The target is a SixA phosphatase family protein from Rhodoblastus.

Target sequence: MRRLILFRHAEAIHSSRYRDHERPLTEAGRKEAAEAGARLAESPPQIDLALVSDSQRARETWDNASAALKVAPEARFDRRIYEAERHDLMELVRAQPHSVRTLVMVGHNPALAEFATHFVGRGEPHALKRLGRGFPTGAIALFEIEDVEWRKLRWGDGRLIDLWA

Starting nanobody, numbered sequentially along the chain: QVQLQESGGGLVQAGGSLRLSCAASGNLFNLNLMGWYRQAPGKEREFVAGINRGGSTKYADSVKGRFTISRDNAKNTVYLQMNSLKPEDTAVYYCAVGLNFLRTTEELFLYWGQGTQVTVSS

The two are predicted to dock like this:
Amino acid sequence: MRRLILFRHAEAIHSSRYRDHERPLTEAGRKEAAEAGARLAESPPQIDLALVSDSQRARETWDNASAALKVAPEARFDRRIYEAERHDLMELVRAQPHSVRTLVMVGHNPALAEFATHFVGRGEPHALKRLGRGFPTGAIALFEIEDVEWRKLRWGDGRLIDLWA
Amino acid sequence: QVQLQESGGGLVQAGGSLRLSCAASGNLFNLNLMGWYRQAPGKEREFVAGINRGGSTKYADSVKGRFTISRDNAKNTVYLQMNSLKPEDTAVYYCAVGLNFLRTTEELFLYWGQGTQVTVSS
């Protein structure tokens, strides 16, 4: 059993003073991220690796969320996530070693929402309904995956067990 | 929430044609799959045809070559052109929308229309 956790960055400041890559979280966004982290901390098993967009808003989201975790996972900040399309995200996931059991990806819409909607093959009815309505800032989708190597992952392999928004 | 309005059902002679339409409204953000199911009296509901936002299609074997599904993404409307109709096509036809096209099981179809009757006389 593997887990893939998709985590959309929390609310970020909309201001022309910032280049897009440098936009920080709002105060509300920092609170969102911390709450999401508390929920992650209650969800075994332990996270082995976090792949995080290198944008300011994604870094801040992960920093605020991971503060609640009992054991801090390795985090890799990767520019390739910043303006990725859903297929780019899949390539990044497929590149992970099989020793990673629970993977978090912190990224952006529309790519994360598109990834989630194409990755789900089955799931809990309430979670599927929530996904159909959107994937807002600070949202987390929890997927279970049969025990296959990441490099063999296909669209539709995910079972959506919950969606927190 | 999502609402679906089917139209275009009716009575037609065998060998004839009919075109169904389904207009979808509401929050369709993550709902990439639109399709048609049908249910004849005393039978289980069965998949007829589906189409995703990108235009990829899937058909039940019983309708391949006779039915064509299409969609207008700007109007959020799906169409089912039904040619060479047979008495066996008589059913209530339901429009449905869902998450993706990889599987055509009812699980991924989240919203359903009220249905429109199609009757094919011999």
């Amino acid at each position: 059993m593997r887990r893939l956790i998709l985590f959309r960055h929390a609310e970020a400041i909309h201001s022309s003073r910032y280049r897009d890559h440098e936009r920080p979280l709002t105060e509300a966004g920092r609170k969102e991220a911390a709450e999401a982290g508390a929920r992650l901390a209650e969800s075994p098993p332990q996270i082995d690796l976090a792949l995080v967009s290198d944008s300011q808003r994604a870094r801040e989201t992960w920093d605020n969320a991971s503060a609640a975790l009992k054991v801090a996972p390795e985090a890799r900040f990767d520019r390739r996530i910043y303006e990725a399309e859903r297929h780019d995200l899949m390539e990044l996931v497929r590149a992970q070693p099989h020793s990673v059991r629970t993977l978090v990806m912190v990224g952006h819409n529309p790519a994360l929402a598109e990834f989630a909607t194409h990755f789900v093959g089955r799931g809990e009815p309430h979670a599927l309904k929530r996904l159909g309505r959107g994937f807002p800032t600070g949202a987390i989708a929890l997927f279970e995956i049969e025990d296959v190597e990441w490099r063999k992952l296909r669209w539709g392999d995910g079972r959506l067990i919950d969606l927190w928004a | 929430q999502v609402q679906l309005q089917e139209s275009g059902g009716g009575l037609v002679q065998a060998g004839g044609s009919l075109r169904l339409s389904c207009a979808a409204s509401g929050n369709l953000f993550n709902l990439n799959l639109m399709g048609w199911y049908r249910q004849a009296p005393g039978k289980e509901r069965e998949f007829v045809a589906g189409i995703n936002r990108g235009g990829s299609t899937k058909y039940a074997d019983s309708v391949k070559g006779r039915f064509t599904i299409s969609r207008d993404n700007a109007k959020n409307t799906v169409y089912l052109q039904m040619n060479s109709l047979k008495p066996e096509d008589t059913a209530v036809y339901y429009c449905a929308v869902g998450l993706n096209f990889l599987r055509t099981t009812e699980e991924l179809f989240l919203y359903w229309g009220q249905g429109t009757q199609v009757t094919v006389s011999s």

No experiment stands behind the structures or binding outcomes described here; all are predictions.

The first variant is N30D+L99Y+L102T. N30, in CDR1, packs against target T117, L131 and G132 and hydrogen-bonds to the L131 backbone; in CDR3, L99 meets target L128 and L131, and L102 meets target W155. The variant is predicted to lose much affinity, so the starting design remains the incumbent, the best so far. No reliable pose emerges, and the added charge, added bulk and shortened side chain cannot be judged separately.

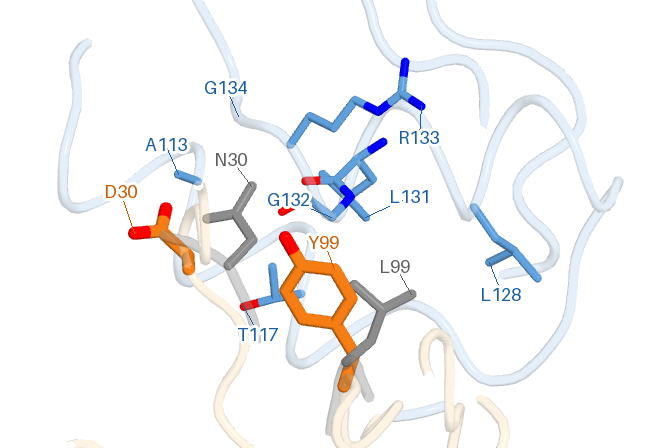
N30D and L99Y overlaid on the incumbent's pose near target T117, L128 and L131, with old side chains gray, new ones orange and target residues blue. Here and below, any dashes link polar atoms that lie close in one sampled model; a bond that most other predictions lack is treated as absent in the text.

F29P+N30G+R53S alters N30, its neighbor F29, which rests on target G134, and R53 in CDR2, which has no steady partner. In the model, it probably impairs binding severely. Its placement is uncertain, but proline beside glycine could well reshape CDR1.

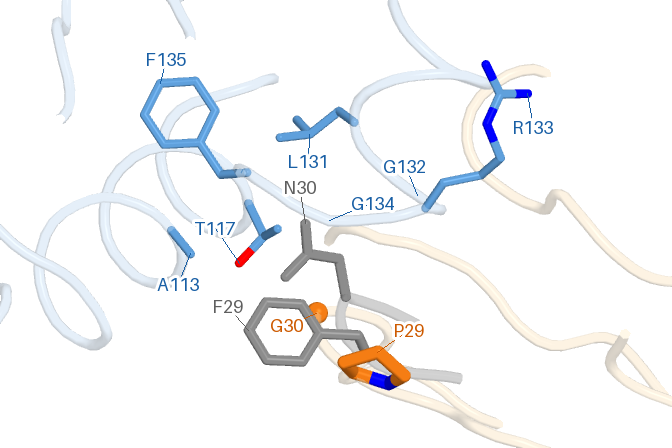
F29P and N30G near target L131, G132 and G134.

N30S shortens the side chain lying against target T117, L131 and G132. What it does, basically, is leave predicted binding about as it was, and the incumbent stays. Serine keeps the L131 backbone hydrogen bond and the G132 contact, suggesting that a small polar residue covers the essentials.

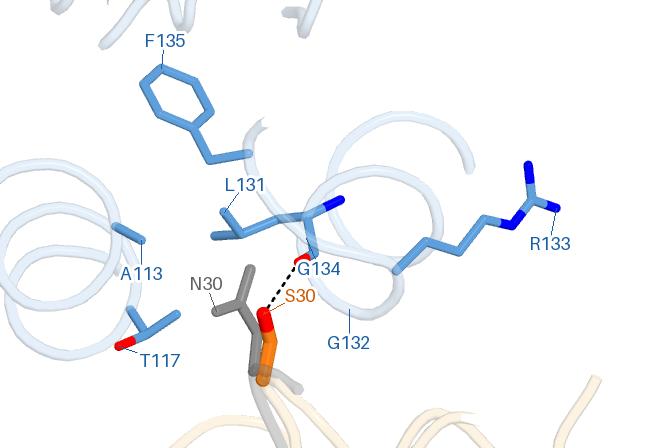
N30S near target T117, L131 and G132.

L108I changes a CDR3 leucine that lies on target loop residue G121. This variant is expected to lose affinity. It yields no trustworthy pose; since isoleucine is equally hydrophobic but branches nearer the backbone, shape may matter here.

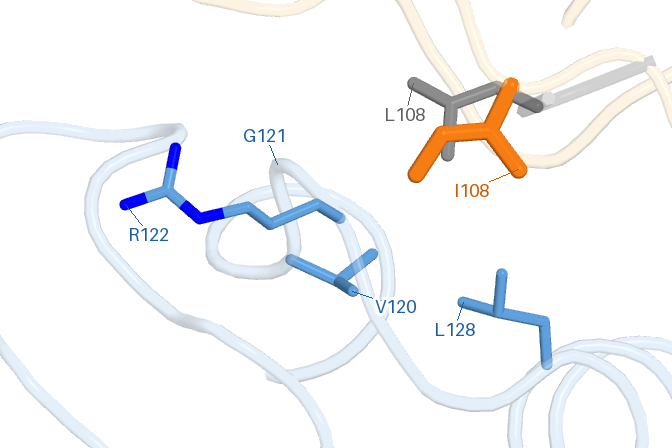
L108I near target V120, G121 and L128.

N30S+L102T+L108T combines the serine swap with replacement of the leucines on target W155 and G121. It probably impairs binding, by the model's estimate. The pose is unresolved. Because N30S alone is about neutral, suspicion falls on the threonines, which offer less nonpolar surface.

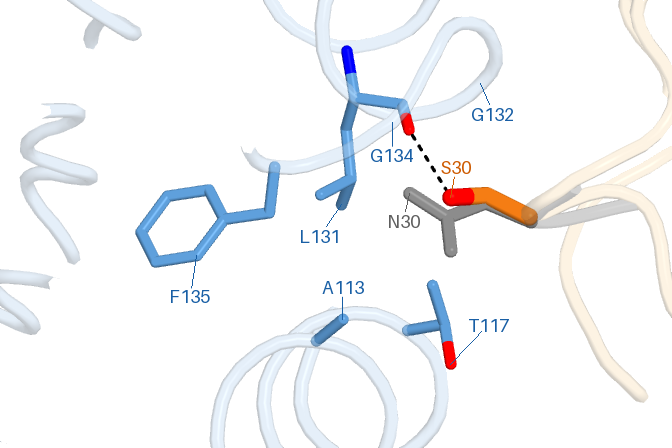
N30S near target A113, L131 and G132.

F29N+L99F+N100K changes the residues on target G134 and the L128/L131 pair, along with CDR3's N100, which hydrogen-bonds to the backbone of target T117 and V120. Its predicted effect is to reduce binding sharply. No dependable pose forms. Lysine is unlikely to reproduce the short amide's bonds, though either other swap could contribute.

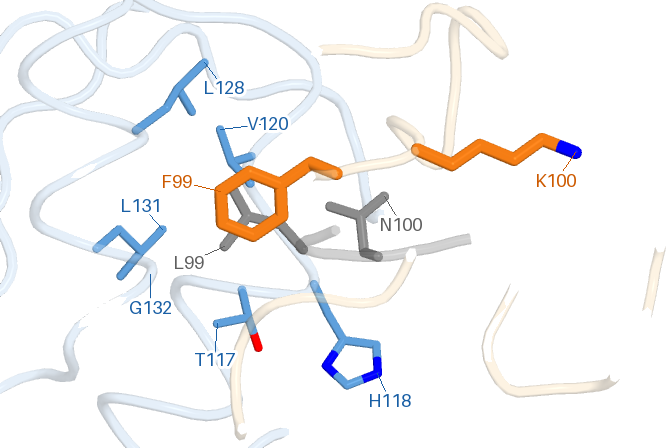
L99F and N100K near target T117, V120, L128 and L131.

N30M replaces the amide bonded to the target's L131 backbone with a flexible, nonpolar chain. The variant is predicted to gain affinity and becomes the incumbent. Methionine spreads across target A113, T117, L131, G132 and G134. That broader packing apparently outweighs losing the hydrogen bond and the packing of binder F29 and L31.

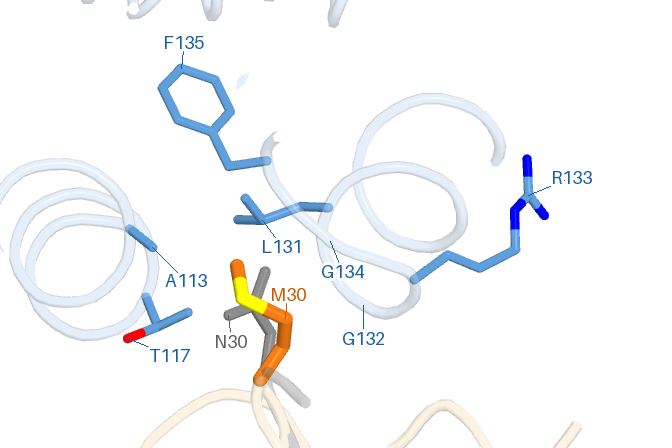
N30M near target A113, T117, L131 and G134.

N32H+M34R+L102Y involves two CDR1 residues, N32, hydrogen-bonded to target T117, and M34, without steady contact, plus the leucine on target W155. The combination probably improves binding in the model and is carried forward. H32 keeps the bond and packs against target T117 and H118, Y102 touches both H118 and W155, and R34 has no steady partner. Binder R103 also gains a salt bridge to target D157. The new rings plausibly cover the H118 region better, but no swap is tested alone.

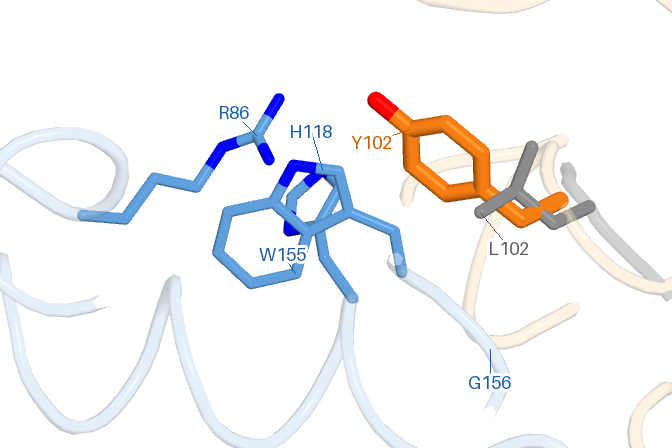
L102Y near target H118 and W155.

In L31R+L110F+Y111S, CDR1's L31 only grazes target G132, while in CDR3, L110 packs against target L128 and Y111 brushes target K129. The computed effect is to reduce binding greatly. No convincing pose remains. Phenylalanine may fit poorly against L128, or the lightly touching residues may support the binder's loops.

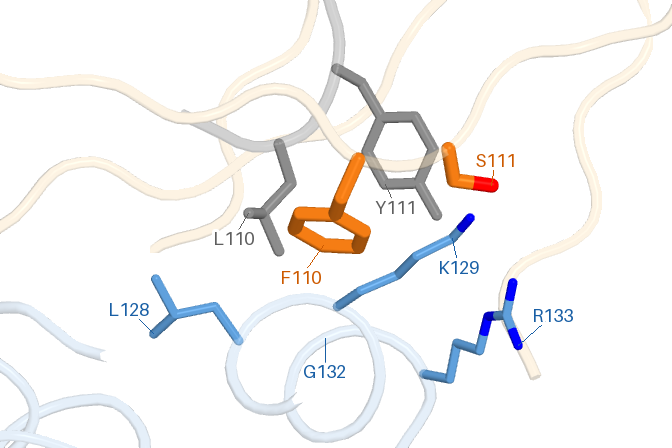
L110F and Y111S near target L128 and K129.

M30Y+T105S+L110N changes the broadly packed methionine, a CDR3 threonine skimming target G121, and the leucine on target L128. The variant is expected to lose a great deal of affinity. Y30 meets target A113, E114 and T117 but leaves L131, G132 and G134; S105 still skims G121; and N110 trades packing for a hydrogen bond to the L128 backbone. The rigid ring and the lost hydrophobic contact are both plausible causes.

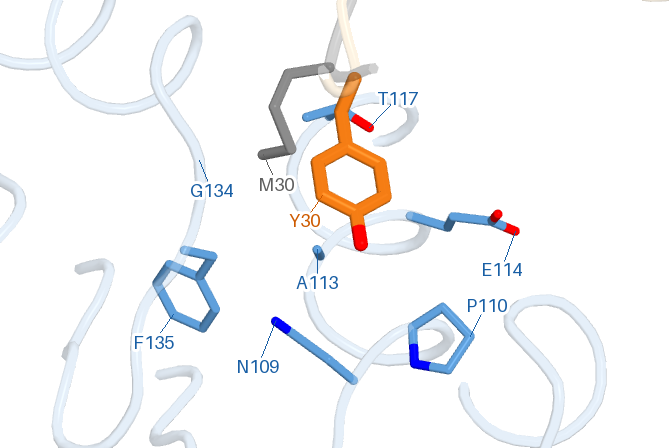
M30Y near target A113, E114 and T117.

N100D+Y102N+L110M alters the amide bonded to target T117 and V120, the ring on target H118 and W155, and the leucine on target L128. It probably impairs binding badly, according to the model. There is no reliable pose to inspect. Aspartate cannot donate hydrogen bonds to backbone carbonyls, and asparagine lacks tyrosine's broad face, so either could be responsible.

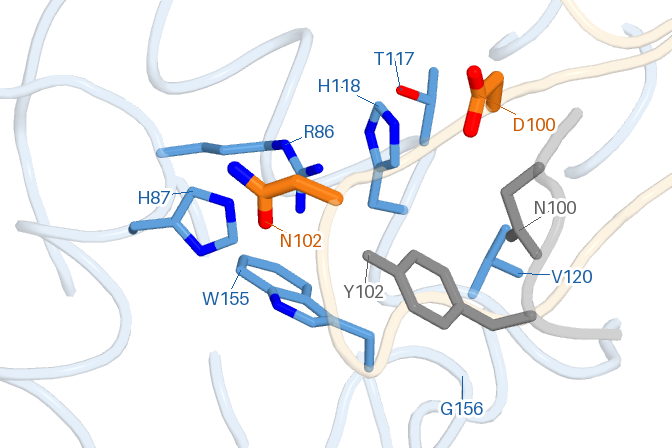
N100D and Y102N overlaid on the incumbent's pose near target T117, H118, V120 and W155.

H32P+Y102I+R103P replaces both rings beside target H118 and the CDR3 arginine, which packs on target G121 and G156, bonds to the G156 backbone and pairs with D157. What this does, basically, is cut predicted binding steeply. Neither proline holds a steady contact, and I102 retains only target W155. The lost polar contacts and H118 packing likely matter, and the prolines may also distort the loops.

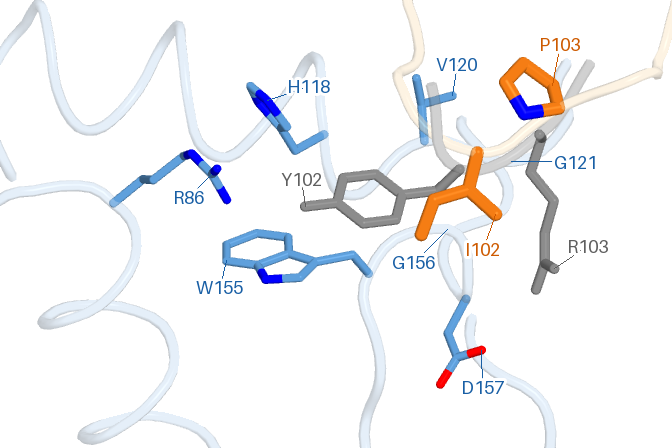
Y102I and R103P near target H118, W155 and D157.

M30Y+R103I+L110I changes the methionine across target A113 to G134, the arginine paired with target D157, and the leucine on target L128. The variant is predicted to lose much affinity. Y30 reaches only target A113 and G134, and I103 merely brushes target V120 and G121. I110 extends its packing to target K129 and G132, evidently too little to offset the thinner contacts elsewhere.

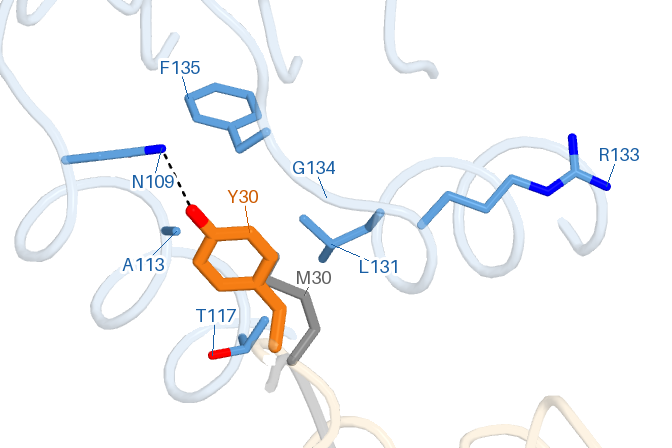
M30Y near target A113, L131 and G134.

E107L replaces a CDR3 glutamate that lies against target R122 and hydrogen-bonds to the G123 backbone. It probably impairs modelled binding severely. No credible pose results. Leucine offers neither a side-chain hydrogen bond nor a negative charge beside the arginine, and this single swap points to a need for such polar chemistry.

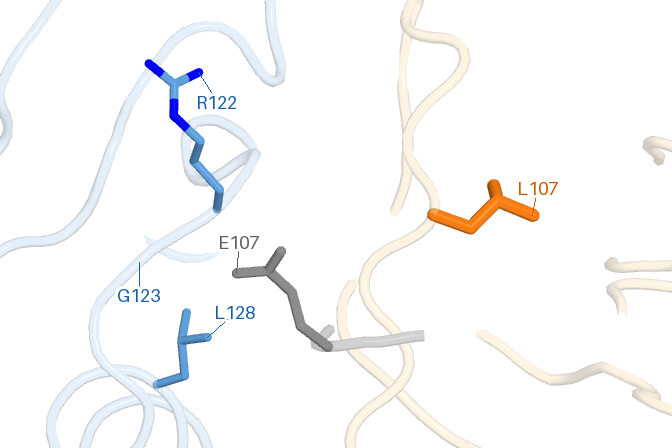
E107L overlaid on the incumbent's pose near target R122 and G123.

K58L changes a CDR2 lysine with no steady target contact. Its computed effect is to reduce binding. Leucine makes no steady contact either, and although binder H32 loses its packing on target H118, the contacts do not explain how a distant swap does this.

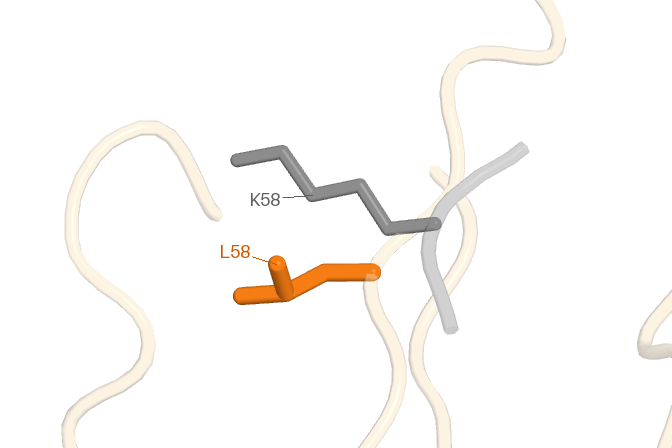
K58L, with no target residue close enough to be drawn.

M30N+L33A+T105N changes the methionine across target A113 to G134, a CDR1 leucine without steady contact, and the threonine skimming target G121. The variant is expected to gain affinity and becomes the incumbent. N30 regains its bond to the target's L131 backbone and adds a backbone-to-backbone bond with G132, N105 bonds to the G121 backbone, and A33 has no steady partner. Binder F29 and L31 pack on target R133 and G132, and binder R53 forms a salt bridge with target E114, while H32 loses its contacts. Since methionine beats asparagine in the earlier setting, the gain may come from the accompanying swaps or a resettled CDR1.

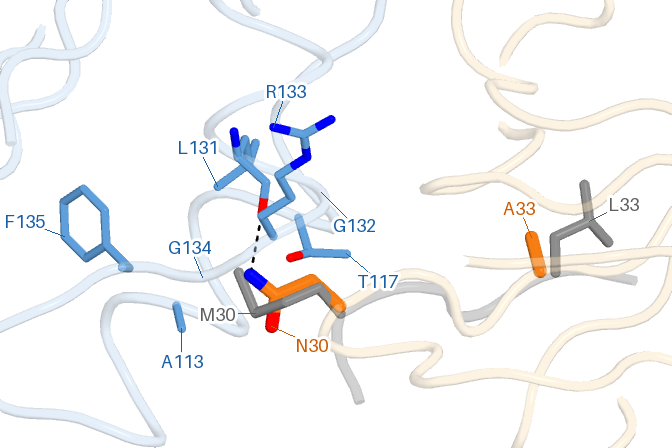
M30N and L33A near target T117, L131 and G132.

This variant is the best overall, with a confidently modelled interface and predicted binding far better than the start's. It carries N32H+L33A+M34R+L102Y+T105N.

Final sequence: QVQLQESGGGLVQAGGSLRLSCAASGNLFNLHARGWYRQAPGKEREFVAGINRGGSTKYADSVKGRFTISRDNAKNTVYLQMNSLKPEDTAVYYCAVGLNFYRTNEELFLYWGQGTQVTVSS

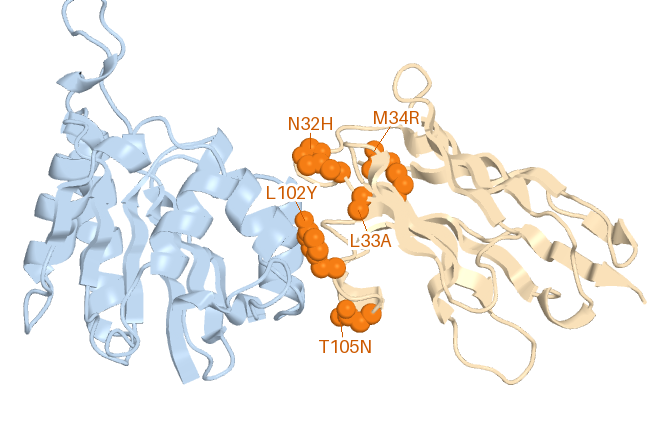
The whole final complex, with the target pale blue, the binder pale orange and side chains that differ from the start as orange spheres.

The predictions favor a binder that hydrogen-bonds to this target's exposed backbone and covers the nonpolar surface beside it. CDR3 carries most of the interface: asparagine at 100 for target T117 and V120, asparagine at 105 for G121, arginine at 103 for G156, and glutamate at 107 for R122 and G123. Leucines at 99, 108 and 110 cover target V120, L128 and L131, while tyrosine at 102 spans H118 and W155. Outside CDR3, R53 pairs with target E114, and position 30 accepts either a small, neutral hydrogen-bonding residue or flexible methionine against L131 and G132.

The clearest swaps to avoid, each tested alone, are E107L, L108I and K58L. The predictions also disfavor tyrosine at 30, prolines in the contacting loops, charge at 100, aromatics at 99 or 110 and smaller residues at 102, though that evidence comes only from combined swaps.